Designing a Minibinder for UbiK

UbiK is an accessory factor for ubiquinone biosynthesis in Gammaproteobacteria. The site considered here covers two helical stretches and the loop between them, and it mixes aliphatic side chains with polar and charged ones.

Target sequence: MTDIPNAASDIIQRIMQTAKAAVPDTLSTDLRENVRAAIQEVISDLDVVTREELDTQKEVLQRTRAKVDEMEKVISELEKKLGM

Starting binder, 93 residues: SVEFWKELYEELKDADFDDLAGLKAIVRRRLGGLKDIVAQIIYKLAMKILDAAEKQGASKEDKEAVHEIILAFIKNQIEELAEEEEEDDDDDN

The predicted pose of the binder on its target:
Amino acid sequence: MTDIPNAASDIIQRIMQTAKAAVPDTLSTDLRENVRAAIQEVISDLDVVTREELDTQKEVLQRTRAKVDEMEKVISELEKKLGM
Amino acid sequence: SVEFWKELYEELKDADFDDLAGLKAIVRRRLGGLKDIVAQIIYKLAMKILDAAEKQGASKEDKEAVHEIILAFIKNQIEELAEEEEEDDDDDN
């Protein structure tokens, strides 16, 4: 909830300040615009990806545990049927 | 670890800033596939910025500036990690 969004926001802010300081006005207009657009795009994607990544990781973990439990049940059932 | 970022910084600094494909190769090799969120952010930023410069046929001066921007991201991470290590350990002062 608050921990990861706050940490991501702090990281994004730090990186934005670094980029702002590092991007000189002497860059060609097209490249400076592309650099600024790249920064904005990564920030936008990261906000969405971070939230979706956390939800997806929780779902993947839950599904993986369910799959392992399912496989264990199938293996146990097969062992019984094969007279093991 | 701070050593990882320092090694990346030195490798990029020693690389030819005019060779954008070379810079992209270094970034991809060192940062590509890492799960760390800061590494992912810097990877995507660096790759997008280098791609933009490559596609535009950026001047030598623009390539040098882009190189410095990428180095700045990495140096900032080195400084951040150095501060965190000091906070985790007791100050010597």

All structures and outcomes described here are model predictions, and none comes from an experiment.

The binder meets the target with its third and fourth helices. Broadly, helix 3 follows the target's D30 to L46, while helix 4 runs from the loop around target P24 back to target R14. Substitutions always refer to the binder, and target residues are identified as such. Each variant is made from the running best, initially the starting design, and compared with it.

The first variant combines I41V and I49T in helix 3, and its predicted affinity is lower. I41 rests against target I11, I15 and L46, and I49 against target V35. Valine shortens one side chain, while threonine brings a hydroxyl to a nonpolar contact. The variant cannot be placed reliably on the target, so neither substitution can be singled out.

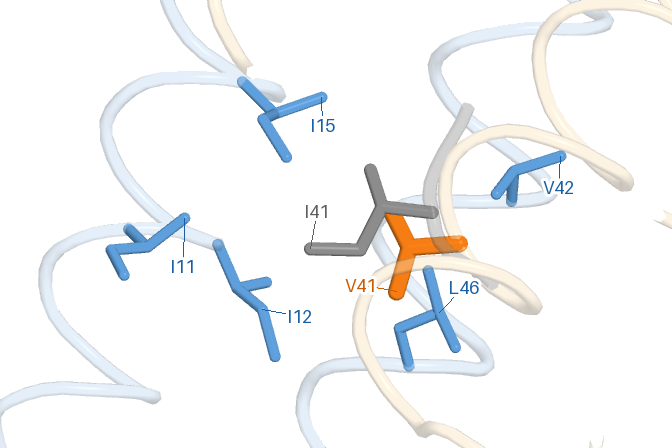
I41V is shown with target I11, I12, I15, V42 and L46, with the old side chain gray, the new one orange and target residues blue. Dashes in these pictures mark polar contacts in a single prediction; only those that persist from model to model count as bonds in the text.

A72K with F73G, in helix 4, underperforms in silico. A72 only grazes target T18 and A22, whereas F73 covers target I15, T18 and A19. Again the modelled placement is uncertain. Glycine removes the side chain and tends to weaken a helix, though the added lysine may also contribute.

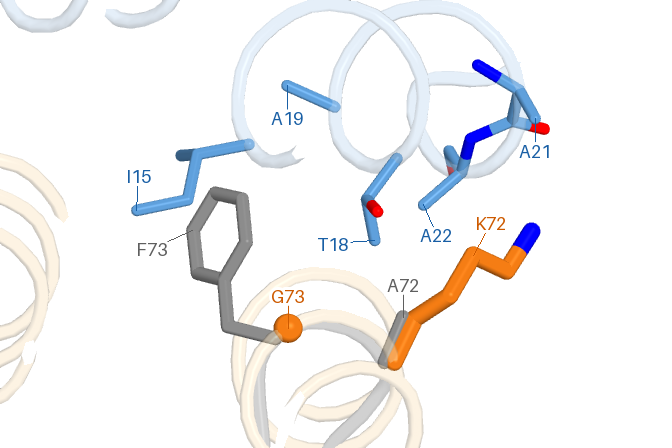
F73G and A72K, laid onto the earlier design's pose, appear with target I15, T18, A19, A21 and A22.

V38L, A65V and F73I together leave predicted affinity about the same. Position 38 still meets target I11, and position 65 still meets target P24 and L27. I73 keeps only target A19 of the ring's partners, suggesting that a smaller nonpolar residue is tolerable here.

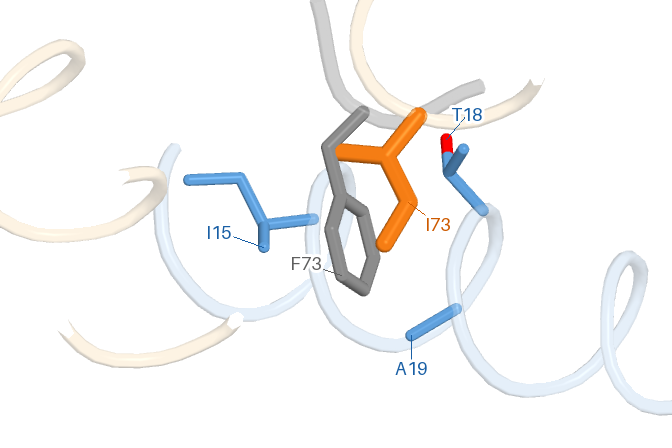
F73I is shown beside target I15, T18 and A19.

With K48Y and A52G in helix 3, predicted affinity is higher. K48 lies along target A38, E41 and V42 and forms a salt bridge with target E41. Tyrosine gives up that bridge and spreads over target N34, A37, A38 and E41, while glycine withdraws the methyl group that touched target N34. Binder K44 gains a salt bridge with target D45. The helices may fit together better, although the two effects cannot be separated. This variant becomes the running best.

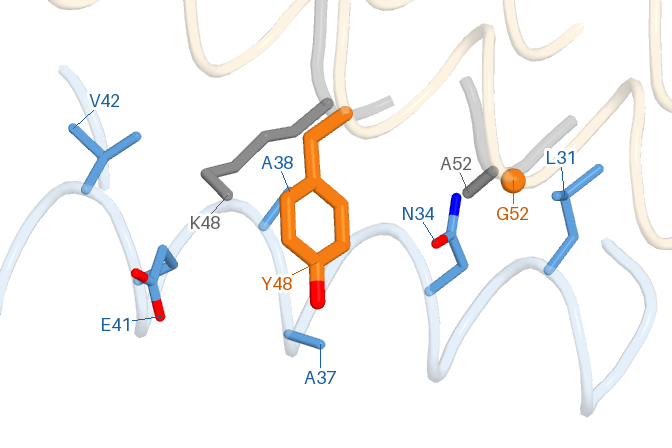
K48Y and A52G are shown with target L31, N34, A37, A38, E41 and V42.

The pair Y48L and F73V performs comparably in silico and is not retained. L48 keeps target A38 and E41 but loses target N34 and A37, and V73 reaches only target A19. New contacts, from binder L45 to target M16 and binder I69 to target A19, may offset the loss of both rings.

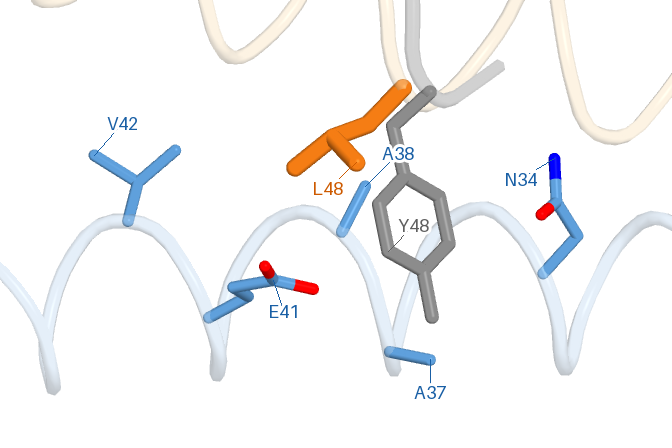
Y48L appears beside target N34, A37, A38, E41 and V42.

I41A alone outperforms the running best in silico and replaces it. Isoleucine presses against target I11, I15, V42 and L46, whereas alanine makes only glancing contact, and binder I37 now reaches target I11. A plausible inference is that the smaller side chain lets helix 3 settle more comfortably. The earlier valine at this position came with I49T, so it was no clean test of size.

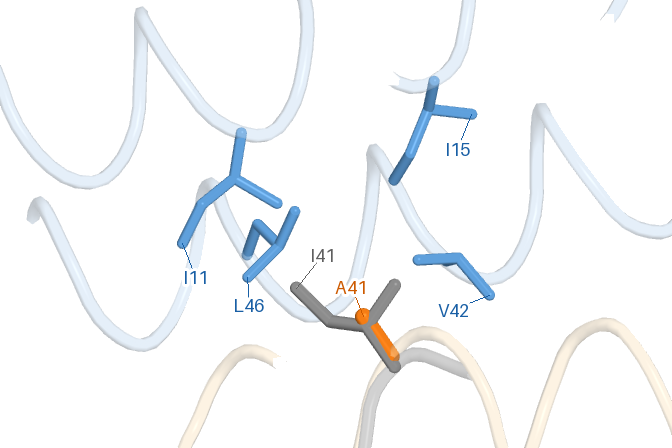
I41A is shown with target I11, I15, V42 and L46.

Predicted affinity holds roughly steady with I37L, A41V and Y48L, and the running best stands. L37 keeps target I11 and L46, V41 makes fuller contact with target I11, I15 and V42, and L48 again gives up target N34 and A37. Valine can thus be accommodated at 41, which casts some suspicion on I49T in the first variant.

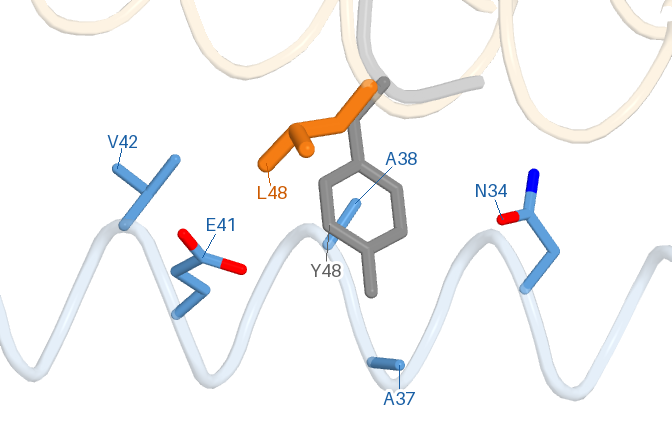
Y48L is drawn against target N34, A37, A38, E41 and V42.

F73V by itself makes no appreciable difference in silico and is set aside. Valine retains target I15 and A19 and loses target T18, while nearby contacts rearrange. The aromatic ring appears dispensable.

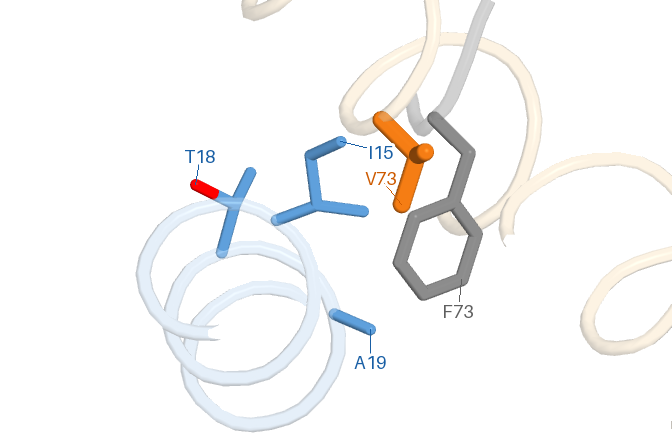
F73V is shown with target I15, T18 and A19.

The combination K55R, Q56L and A65I has higher predicted affinity and is carried forward. R55 brushes target N34, where lysine had no lasting contact. L56 trades a hydrogen bond to the backbone of target L31 for nonpolar contact with that residue, and remains against target D30. I65 extends from target P24 to target L27, and binder A58 also meets target L31. Better cover of these exposed hydrophobic residues is a likely explanation for the group's gain.

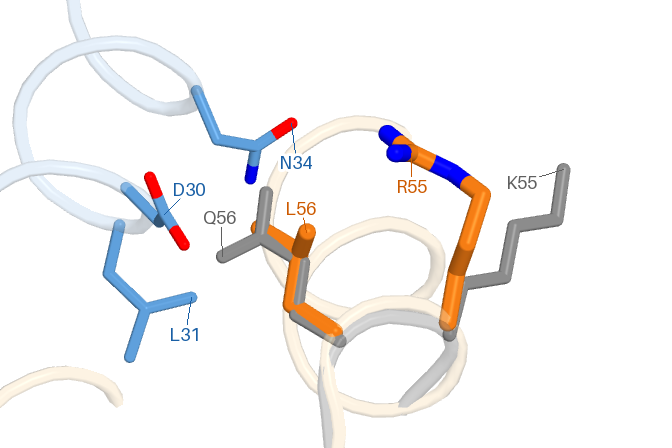
Q56L and K55R appear with target D30, L31 and N34.

I42V, Y48L, N76T and Q77A jointly outperform the running best in silico, and all four are kept. N76 and Q77 each hydrogen-bond to target R14. In their place, T76 lies against target R14, I15 and T18 and hydrogen-bonds to target T18, while A77 touches target I15. Binder V42, previously an isoleucine without a steady partner, also reaches target I15, and L48 holds target A38 and E41. Binder positions 37, 38 and 41 gain target I12. Compact side chains seem to close around the target's isoleucines, though no single substitution can be credited.

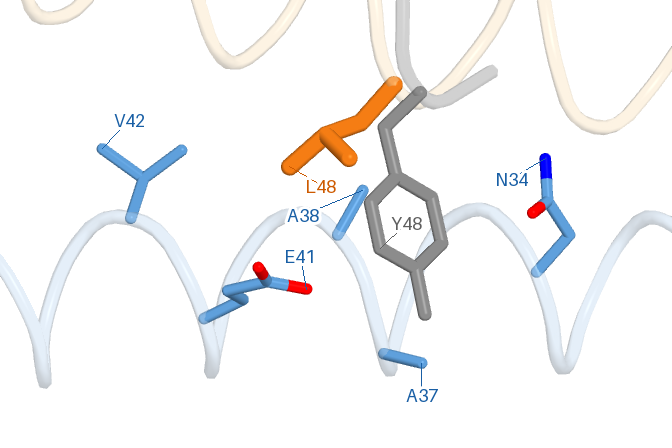
Y48L is shown alongside target N34, A37, A38, E41 and V42.

For L48K with I65G, predicted affinity is essentially unchanged, and neither is adopted. K48 adds contact with target V42 and salt bridges to target E41 and D45, while G65 only skims target P24 and L27. A gain may cancel a loss, or both positions may simply be permissive.

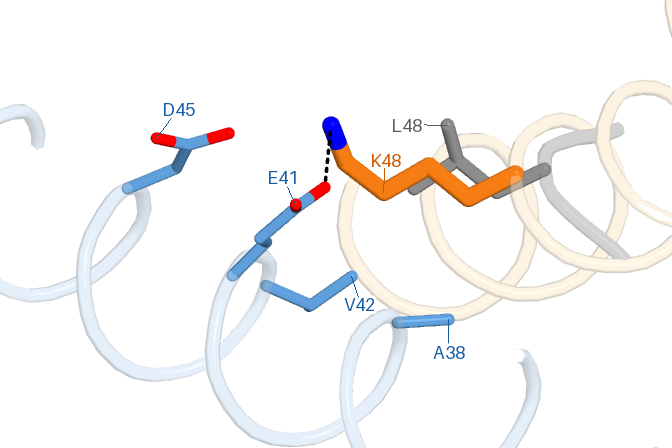
L48K is shown with target A38, E41, V42 and D45.

A41F, L48T and E80I together underperform in silico. F41 keeps target I12 and extends to target V42, D45 and L46, but binder I37 loses target I12 and L46. T48 no longer reaches target E41. I80 stays against target I11 and R14 without the glutamate's salt bridge, and binder E83 pairs with the arginine instead. Crowding by the ring would agree with the earlier benefit of alanine at 41, but the other substitutions may share the cost.

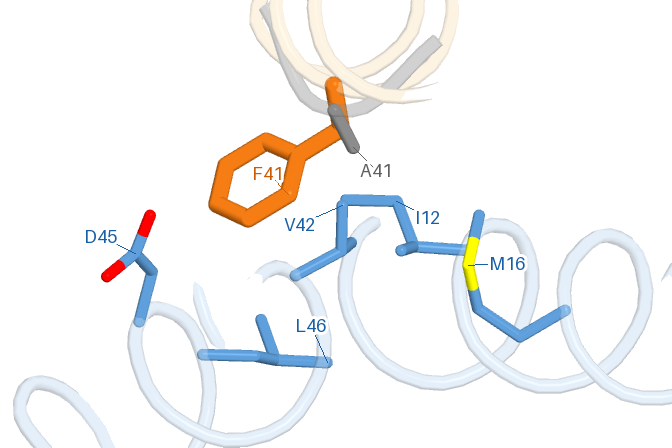
A41F appears among target I12, M16, V42, D45 and L46.

Predicted affinity is much lower with L45H, I69P, A72E and E84V, and no dependable bound arrangement emerges. L45 sits among target M16, A38, I39 and V42, a nonpolar setting ill suited to histidine. I69 covers target A19, A22 and V23, and proline there probably disrupts helix 4. A72 and E84 touch the target only lightly, which makes them less obvious suspects.

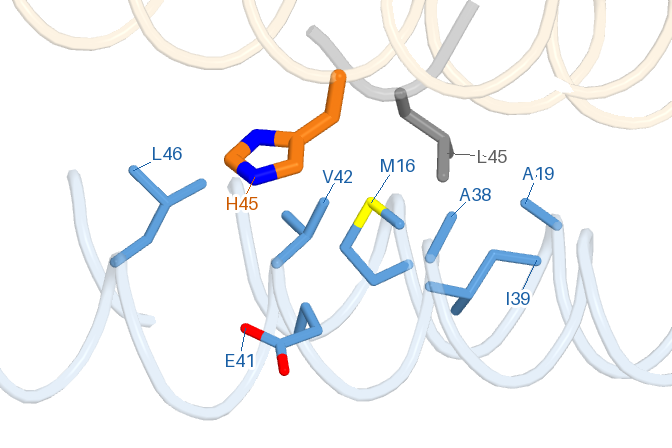
L45H is shown with target M16, A19, A38, I39, E41, V42 and L46.

The variant carrying K44R, L45Y and F73L underperforms by a wide margin in silico. R44 preserves the salt bridge to target D45 but loses target E41, and L73 keeps only target I15. Y45 retains the leucine's partners and adds target A19, while binder V42, I69 and T76 each lose contact with a neighbor on the target. Since other aliphatic residues are tolerated at 73, the likeliest cause is a bulky, hydroxyl-bearing ring in the hydrophobic center.

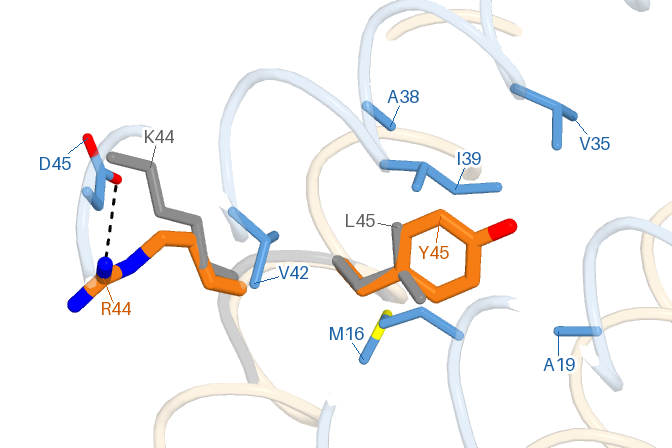
L45Y and K44R are drawn with target M16, A19, V35, A38, I39, V42 and D45.

I37L, F73V, T76A and E80A roughly match the running best in silico and are not kept. L37 shifts from target I12 and L46 to target A8, and V73 holds target I15 and A19. A76 stays on target I15 and T18 without a hydrogen bond, and A80 retains target I11. Both alanines lose target R14, which pairs with binder E83. The lost polar bonds appear nonessential.

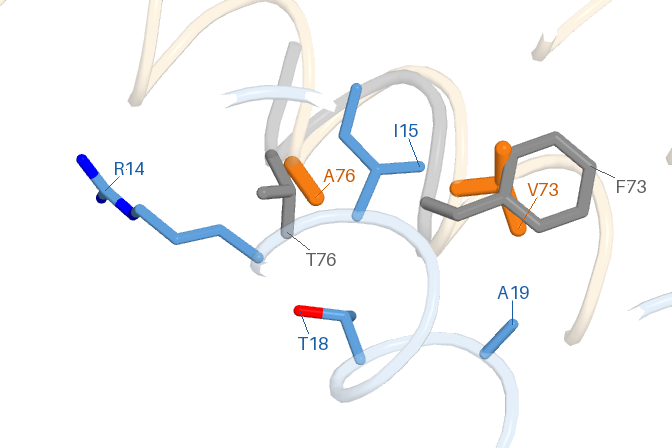
T76A and F73V are shown with target R14, I15, T18 and A19.

D14N with E80A produces no clear change in predicted affinity, leaving the running best in place. Binder position 14, in helix 1, has no sustained target contact in either form. A80 again keeps target I11, and binder E83 takes over the salt bridge to target R14, which may compensate.

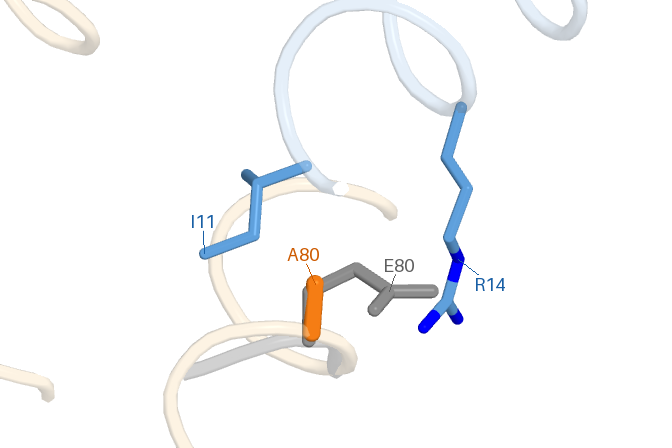
E80A appears beside target I11 and R14.

The charge reversal K13E is neutral in silico and is not adopted. Neither lysine nor glutamate at this helix 1 position engages the target consistently, so little effect is expected.

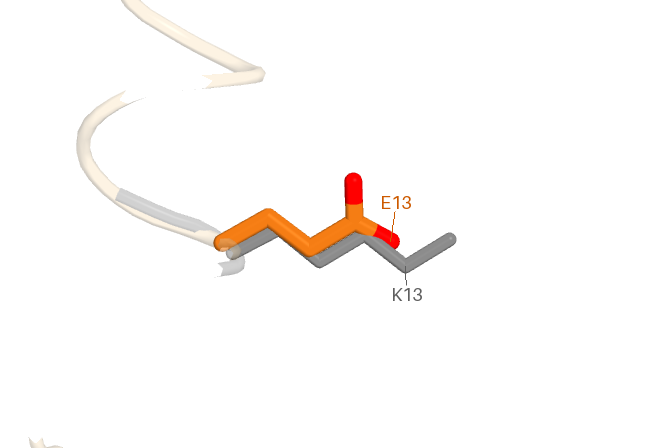
K13E is shown with no target residue close enough to be drawn.

With F73V and E80A, predicted affinity stays about level. V73 gives up target T18 and A80 gives up target R14, while binder L81 reaches target I11 and binder E83 bridges to the arginine. Neighboring residues again seem to make up the difference.

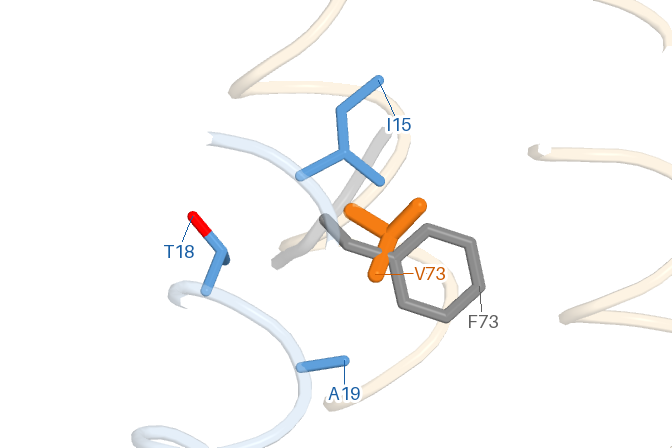
F73V is drawn against target I15, T18 and A19.

The best design overall is the one reached with I42V, Y48L, N76T and Q77A, which also inherits I41A, A52G, K55R, Q56L and A65I. Its predicted affinity is far higher than that of the starting design, and its interface is modelled with confidence.

Final sequence: SVEFWKELYEELKDADFDDLAGLKAIVRRRLGGLKDIVAQAVYKLAMLILDGAERLGASKEDKEIVHEIILAFIKTAIEELAEEEEEDDDDDN

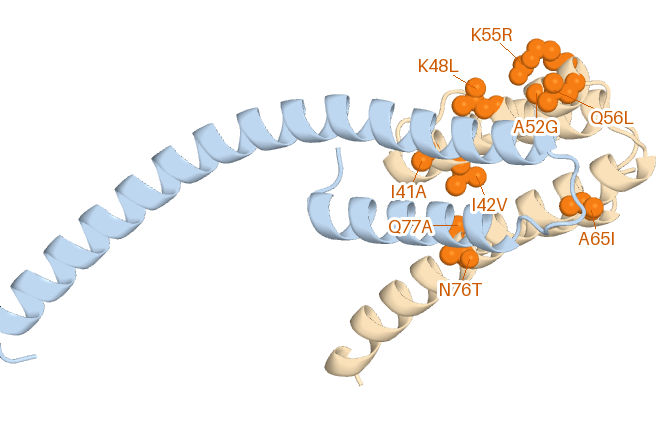
The whole final complex is shown with the target pale blue, the binder pale orange and side chains that differ from the start as orange spheres.

The predictions favor a hydrophobic interface built from side chains of modest size. Binder L45 lies at its center, against target M16, A38, I39 and V42, flanked by I49 on target V35 and I69 on target A19, A22 and V23. Around target I11, I12 and I15, they favor aliphatic residues at 37 and 38 and compact ones at 41, 42, 76 and 77, with the clearest evidence for alanine at 41. Position 73 needs only a nonpolar side chain, and valine serves as well as phenylalanine. Near the target's loop, L56 and I65 belong to a favorable set covering target P24, L27 and L31, beside binder D62 and its hydrogen bond to target S28.

The edges are more permissive. Binder K44 pairs with target D45, an acid at 80 or 83 can meet target R14, and position 48 accepts leucine, tyrosine or lysine. On the evidence of combined substitutions, the predictions argue against a polar or aromatic residue at 45, a large ring at 41, threonine at 49, proline at 69 and glycine at 73.